# Mutating a minibinder against a DUF4440 protein

The target is a DUF4440 domain-containing protein from Alphaproteobacteria.

Target sequence: MSTLEIVTKEIVDLHDFFTQWFNGTVERDQLAPRFLSHLDDNVIFIPPEGHILTGDMLKGGFDSGYGSNTDFRIEIRDVAIRQEIGDLVMATYTEWQIGATQSAHKNARVTSVLMKMTTPVTWLHIQETWLPDSVRDAGSFDF

Starting binder: MIKKIETKKEGDDFFMDVYVKESEEAAIGFAFFLADFGGNPEVLEVKKSPDEKDLYVISAKFSDISEERFNKFVNNLKKNIK

In silico complex, binder last:
């Protein structure tokens, strides 16, 4: 498999897990093998609001949020490899959500990630930014 | 672990207080789950409760949401109360 194929599969599989987690269709014991075991011990996640979250904070948030949104669905688009240096890969993708309770301007984001090409792929850094309204409004939410 | 949830409607806005018995880090993580995936409310405050060790109250304000959607989200969260 190419780097693009491996990274795309990792991103899609993780967000399929998020969909299943928040809509409650996956067993709780899958949090560790499907998500937490893919995170570097020093992973940093920065949501669009700009907060800096550790892996322990992510675990806490996911535990309490299980099954909280049965209408929630995610579609991943526009996966692109931006840099590749040894086994380190920087990629970007867009994440499109439906079924959330949020306002319309918060249902599409662009994400930059740093990954290590281990087996499974290891997530080192994840940073999200809201897509501009014009880009989001031009997109399709038919999924 | 969610212990209780209290809600209030003021005009077109909805307010939610979530009581979590967790470490401070886990309670902060839950606040950001709400902000990022859980309806994207404005998180007003994460406060340690004086009444019980490791009890935190997360206060959030929801705007631009129907009462039906807010209640559905709250009712689903309540399934995690232990």
């Amino acid at each position: 498999m190419s780097t693009l194929e491996i990274v795309t599969k990792e991103i899609v599989d993780l967000h399929d897990f998020f969909t299943q987690w928040f809509n409650g269709t996956v067993e709780r014991d899958q949090l560790a093998p499907r998500f937490l075991s893919h995170l570097d011990d020093n992973v940093i996640f920065i949501p669009p609001e700009g907060h800096i979250l550790t892996g322990d904070m992510l675990k806490g948030g996911f535990d309490s949020g299980y099954g909280s949104n049965t209408d929630f669905r995610i579609e991943i688009r526009d996966v692109a490899i931006r840099q590749e240096i040894g086994d380190l890969v920087m990629a970007t993708y867009t994440e499109w959500q439906i079924g959330a309770t949020q306002s319309a301007h918060k249902n599409a984001r662009v994400t930059s990630v740093l990954m290590k090409m281990t087996t499974p792929v290891t997530w080192l850094h994840i940073q999200e930014t809201w897509l501009p309204d014009s880009v989001r409004d031009a997109g399709s939410f038919d999924f | 672990m969610i212990k209780k949830i209290e809600t209030k409607k003021e005009g077109d806005d909805f307010f939610m207080d979530v009581y979590v018995k967790e470490s401070e880090e886990a309670a902060i993580g839950f606040a950001f789950f709400l902000a990022d995936f859980g309806g994207n409310p404005e998180v007003l405050e994460v406060k340690k409760s004086p009444d019980e060790k490791d009890l935190y109250v997360i206060s959030a304000k929801f705007s631009d949401i129907s009462e039906e959607r807010f209640n559905k989200f709250v009712n689903n969260l309540k399934k995690n109360i232990k």

All structures and outcomes here are computed, and none is measured by experiment.

## 1. E25L+K72R

The predicted verdict on E25L+K72R is strongly destabilizing for binding. Binder E25, in helix 1, rests on target M57 near the like-charged D56, while binder K72, in helix 2, forms a salt bridge with target D71. Leucine removes a repulsion and arginine keeps a charge, yet the variant cannot be placed reliably, and the old contacts do not explain why. The starting binder remains the running best.

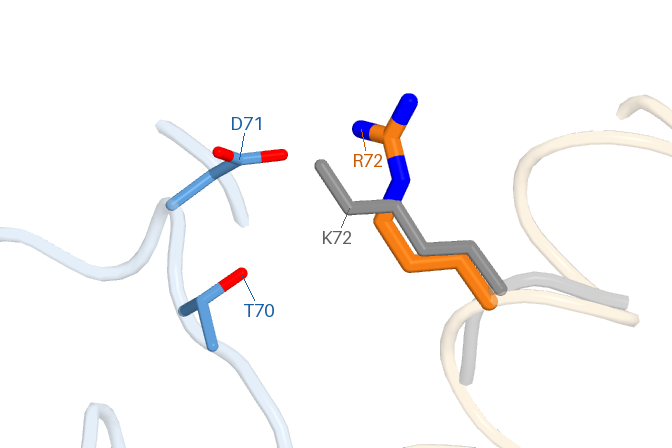
K72R near target T70 and D71, overlaid on the earlier pose, with the old side chain gray, the new one orange and target residues blue. Throughout, dashed lines are the polar contacts of just the one model drawn; the discussion ignores those that don't recur across predictions.

## 2. M1I+F32L

Versus the running best, M1I+F32L is predicted to be the weaker binder. Binder position 1 makes no lasting contact either way. In helix 1, leucine meets target H51 and L53 just as F32 does, but may cover them less fully than the ring.

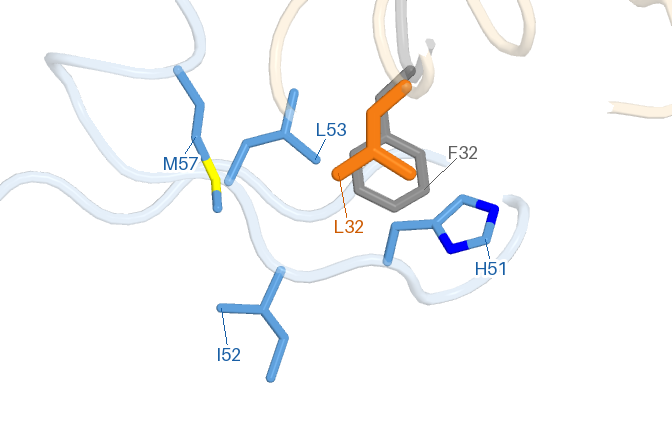
F32L beside target H51, I52, L53 and M57.

## 3. I2N+D64T+N80E

The binder bearing I2N+D64T+N80E is expected to stick worse than the running best. Its loop gains hydrogen bonds to target Q102 from T64 and the G39 backbone. However, strand residue 2 loses its contact with target S64, and helix 2 residue 80 trades hydrogen bonds to target R28 and the S64 and Y66 backbone for one salt bridge with R28. The losses apparently outweigh the gains.

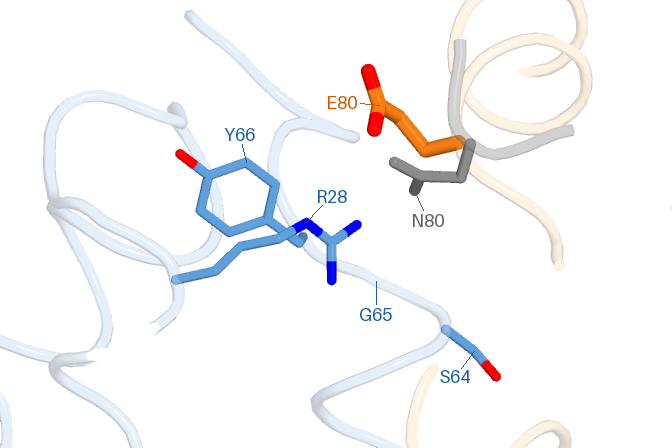
N80E with target R28, S64, G65 and Y66.

## 4. R69E+F73A+L77I

With R69E+F73A+L77I, predicted affinity falls far below the running best, and no dependable complex emerges. In binder helix 2, R69 pairs with target D71 and bonds to the G99 and A100 backbone, while F73 and L77 lie against target S68. Glutamate would face a like charge and alanine removes a ring, so either could contribute.

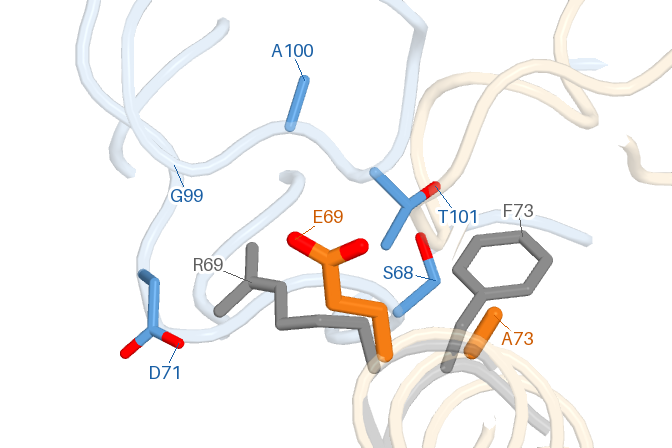
R69E+F73A on the earlier pose, near target S68, D71, G99, A100 and T101.

## 5. I65V+N80S

Under I65V+N80S, predicted binding goes down sharply, and the binder's placement becomes uncertain. Both side chains shorten. Valine may fall short of target T101, which loop residue I65 touches, and serine may not span the three target partners of N80.

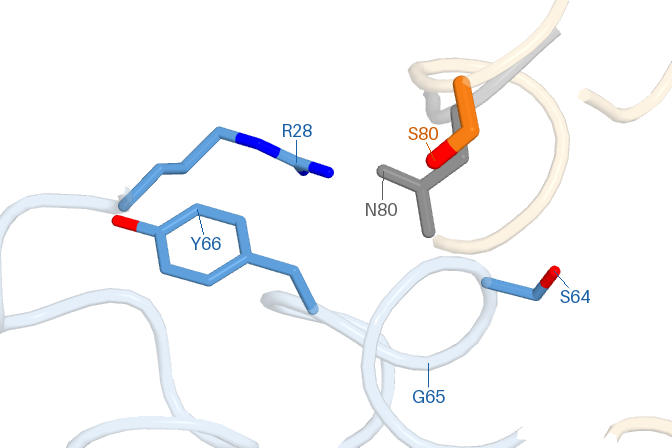
N80S near target R28, S64, G65 and Y66.

## 6. F30M+D64E+L77A

The change F30M+D64E+L77A is computed to destabilize binding. Binder M30, in helix 1, keeps target S64 and adds G61, while position 64 stays peripheral. Binder A77 only grazes target S68, and binder F33 moves from target F22 and G65 toward L58 and F62. Thinner packing and this rearrangement are plausible costs.

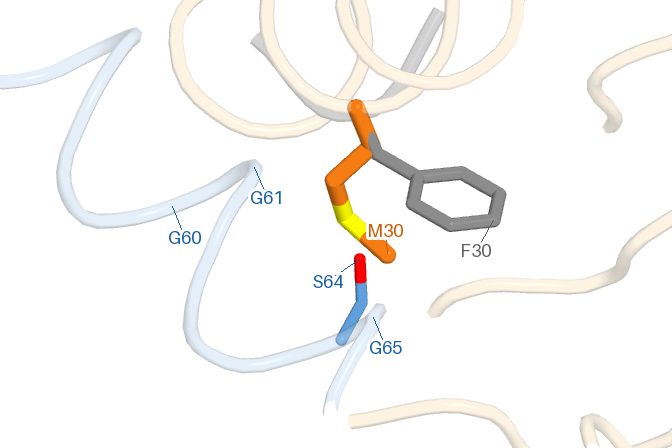
F30M against target G60, G61, S64 and G65.

## 7. G29D+F37L+K72E

G29D+F37L+K72E is predicted to be a much weaker binder than the running best, with no reliable pose. Binder G29, in helix 1, skims target M57 and G61, where aspartate may not fit. Leucine alters binder F37's contact with target F22, and binder E72 would put an acid opposite target D71.

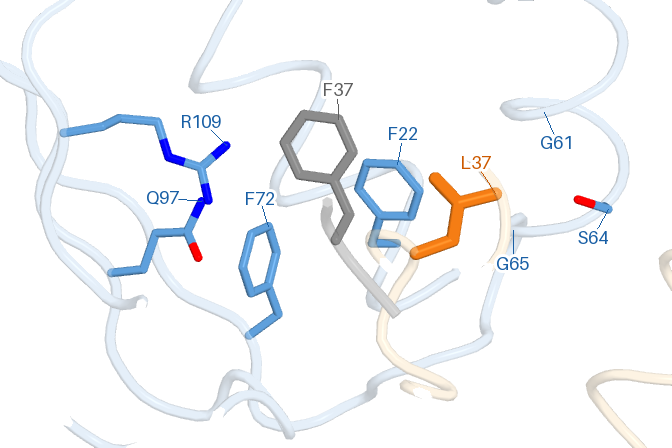
F37L among target F22, G61, S64, G65, F72, Q97 and R109.

## 8. E25R+G39T+N76Y

The binder carrying E25R+G39T+N76Y is modelled as sticking far worse, without a settled position on the target. Binder R25 could in principle attract target D56. But threonine restricts the loop where binder G39 bonds to target T101, and tyrosine replaces the helix 2 amide that bonds to the target S68 backbone. Their effects cannot be separated.

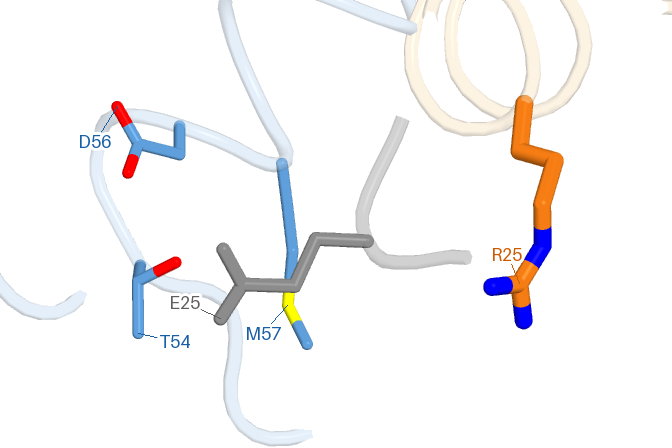
E25R on the earlier pose, near target T54, D56 and M57.

## 9. G39L+N40G

For G39L+N40G, computed affinity rises greatly relative to the running best. The backbone of binder residue 39 now bonds to that of target Q102 instead of to T101, and binder F37 gains a backbone hydrogen bond with target N69. Binder position 40 remains marginal. The gain comes although binder I65 leaves target T101 and binder R69 loses its salt bridge to D71. Moving the flexible glycine along by one may let the loop fit better. This design becomes the running best.

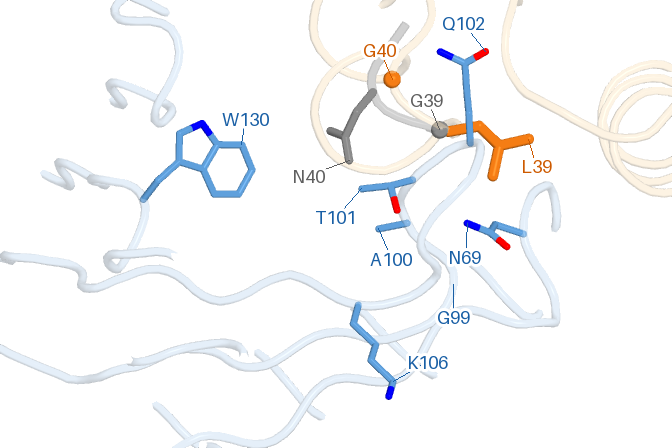
G39L+N40G with target N69, G99 to Q102, K106 and W130.

## 10. E25M+F33N

With E25M+F33N, predicted binding drops steeply, leaving no trustworthy pose. Binder E25 lies against target D56 and M57, and the ring of F33, also in helix 1, covers target F22, G61 and G65. Glycines expose a flat surface suited to a ring, which a small polar asparagine would probably cover poorly.

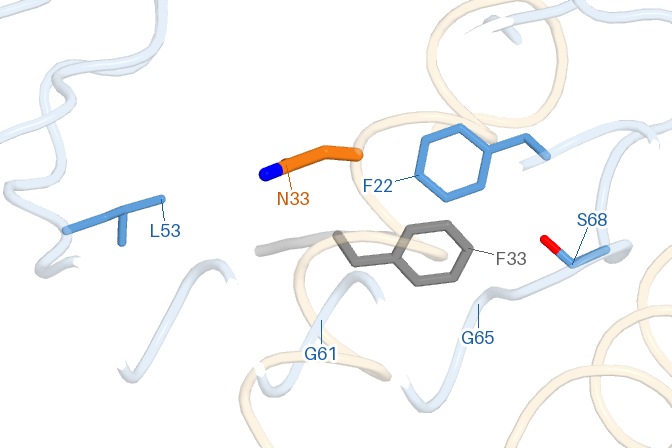
F33N on the earlier pose, near target F22, L53, G61, G65 and S68.

## 11. I65S+L77E

The computed verdict on I65S+L77E is strongly destabilizing. The contacts look unchanged: binder residue 65 brushes target Q102, and residue 77 lies on target S68. Replacing two hydrophobic side chains with polar ones may bury an unpaired charge or loosen the binder's own core.

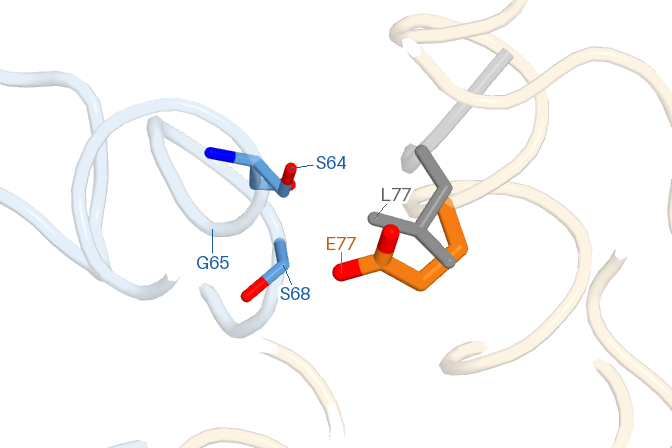
L77E beside target S64, G65 and S68.

## 12. S63R+D64P+K72Y

Against the running best, S63R+D64P+K72Y is expected to be much the weaker binder. Binder residue 63 still just reaches target Q102, while proline at 64 loses that faint contact and stiffens the loop. Binder Y72 leans on target T70 but gives up lysine's hydrogen bond to it and salt bridge to D71, a likely cost.

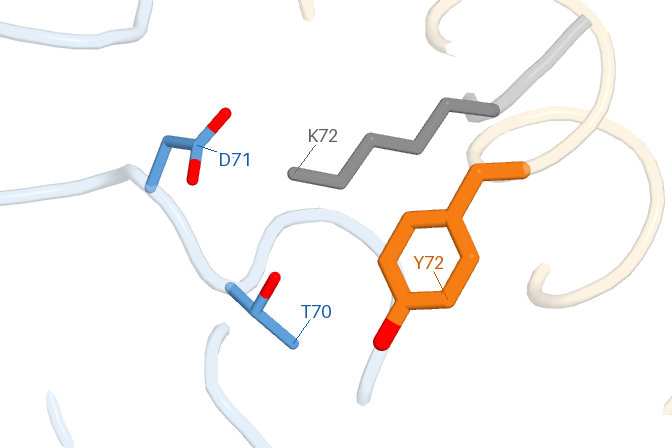
K72Y with target T70 and D71.

## 13. V20M+E25D

The binder bearing V20M+E25D is predicted to stick better than the running best. Its M20, in strand 2, just reaches target S64, which valine does not. Binder D25 keeps the contacts with target D56 and M57, despite sharing a charge with D56. These small differences do not clearly explain the gain. This design is the new running best.

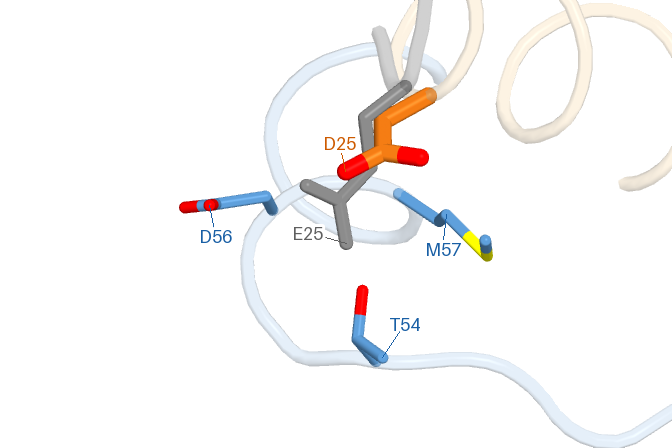
E25D beside target T54, D56 and M57.

## 14. G29Y+G40E+R69K

With G29Y+G40E+R69K, modelled affinity decreases greatly, and the binding arrangement is unresolved. Tyrosine at binder position 29 may crowd target M57 and G61. Glutamate removes the loop glycine beside target A100 to Q102, and lysine may not reproduce binder R69's hydrogen bond to the target G99 backbone.

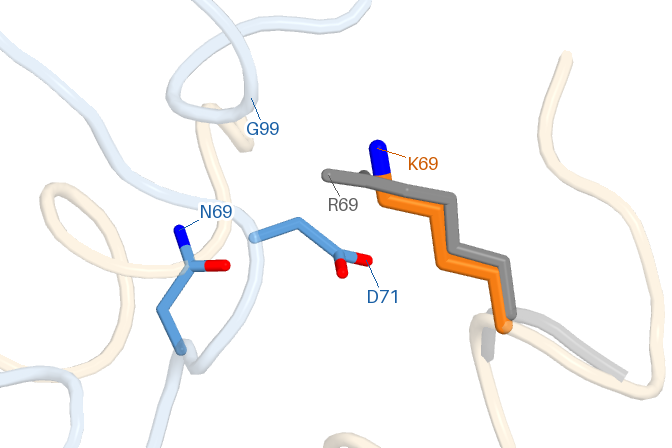
R69K on the earlier pose, near target N69, D71 and G99.

## 15. D25Y+F33N+F62N

Given D25Y+F33N+F62N, predicted binding goes far down, again with no credible pose. The binder gains bulk beside target D56 and M57 and loses its ring over target F22, G61 and G65. Binder F62, in strand 4, hardly meets target Q102 and may matter more to the fold. F33N is suspect a second time, though never tested alone.

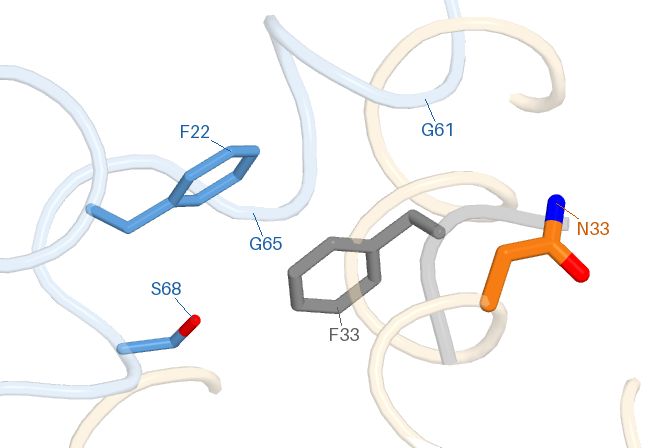
F33N overlaid on the earlier pose, with target F22, G61, G65 and S68.

## 16. D36Q+F37I+K47E

D36Q+F37I+K47E is predicted to stabilize binding. Binder D36, in helix 1, pairs with target R109 but sits near the acidic E49 and E128. Neutral glutamine hydrogen-bonds to both E49 and R109, plausibly relieving repulsion. Binder I37 keeps target F22, F72 and the backbone bond to N69, but loses target F18 and F62. Binder L39 loses its bond to target Q102, and strand residue 47 stays off the interface. This design becomes the running best.

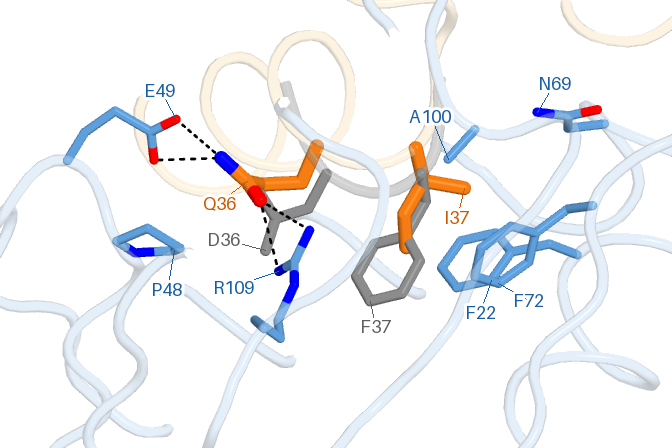
D36Q+F37I among target F22, P48, E49, N69, F72, A100 and R109.

## 17. F30W+I65T+F73V

Versus the running best, F30W+I65T+F73V is predicted to be a far weaker binder. Binder W30 adds target G61 to its S64 contact, T65 swaps target Q102 for packing and a hydrogen bond at T101, and V73 scarcely reaches target S68. The whole binder shifts, and its F33 leaves target F22, G61 and G65 for L58 and F62. As in design 6, a weaker prediction accompanies the displacement of this ring.

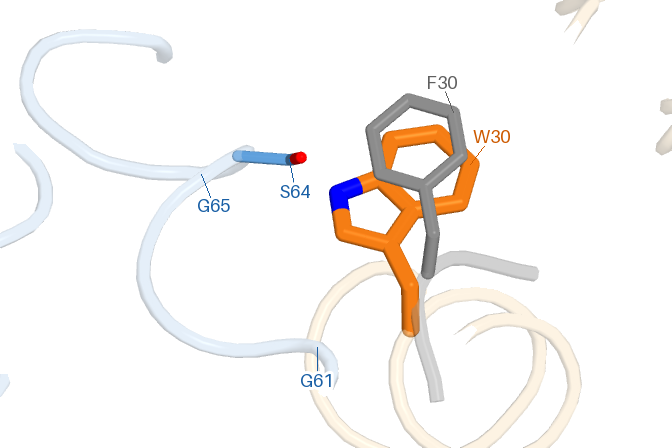
F30W against target G61, S64 and G65.

## The best design and what the target wants

The best overall is design 16, which carries V20M+E25D+D36Q+F37I+G39L+N40G+K47E. It has a confidently modelled interface and is predicted to bind far better than the starting binder.

Final binder: MIKKIETKKEGDDFFMDVYMKESEDAAIGFAFFLAQIGLGPEVLEVEKSPDEKDLYVISAKFSDISEERFNKFVNNLKKNIK

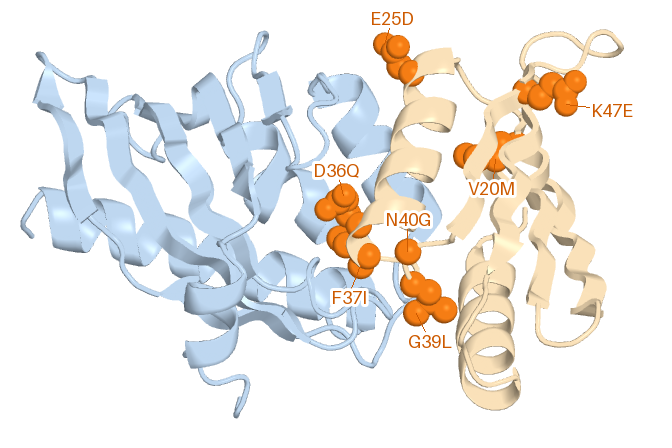
The final complex, with the target pale blue, the binder pale orange and the changed side chains as orange spheres.

Every design combines mutations, so preferences at single positions are inferences. In binder helix 1, the predictions favor phenylalanine at 30 on target S64, at 32 on target F45, P47 and L53, and at 33 over target F22, G61 and G65. Hydrophobic I37 suits target F22 and F72, neutral Q36 suits the opposite charges of target E49 and R109, and a short acid is tolerated at 25 beside target M57. In the following loop, they favor binder L39 with G40, which in the final model gives a backbone bond to target A100.

In binder helix 2, the predictions favor R69 toward the target G99 backbone, K72 toward target T70 and D71, F73 and L77 on target S68, and N80 bonding to target R28 and the nearby backbone. They weigh against enlarging binder G29, placing acids opposite target D71, shrinking binder I65, F73 or L77, and replacing or displacing the F33 ring.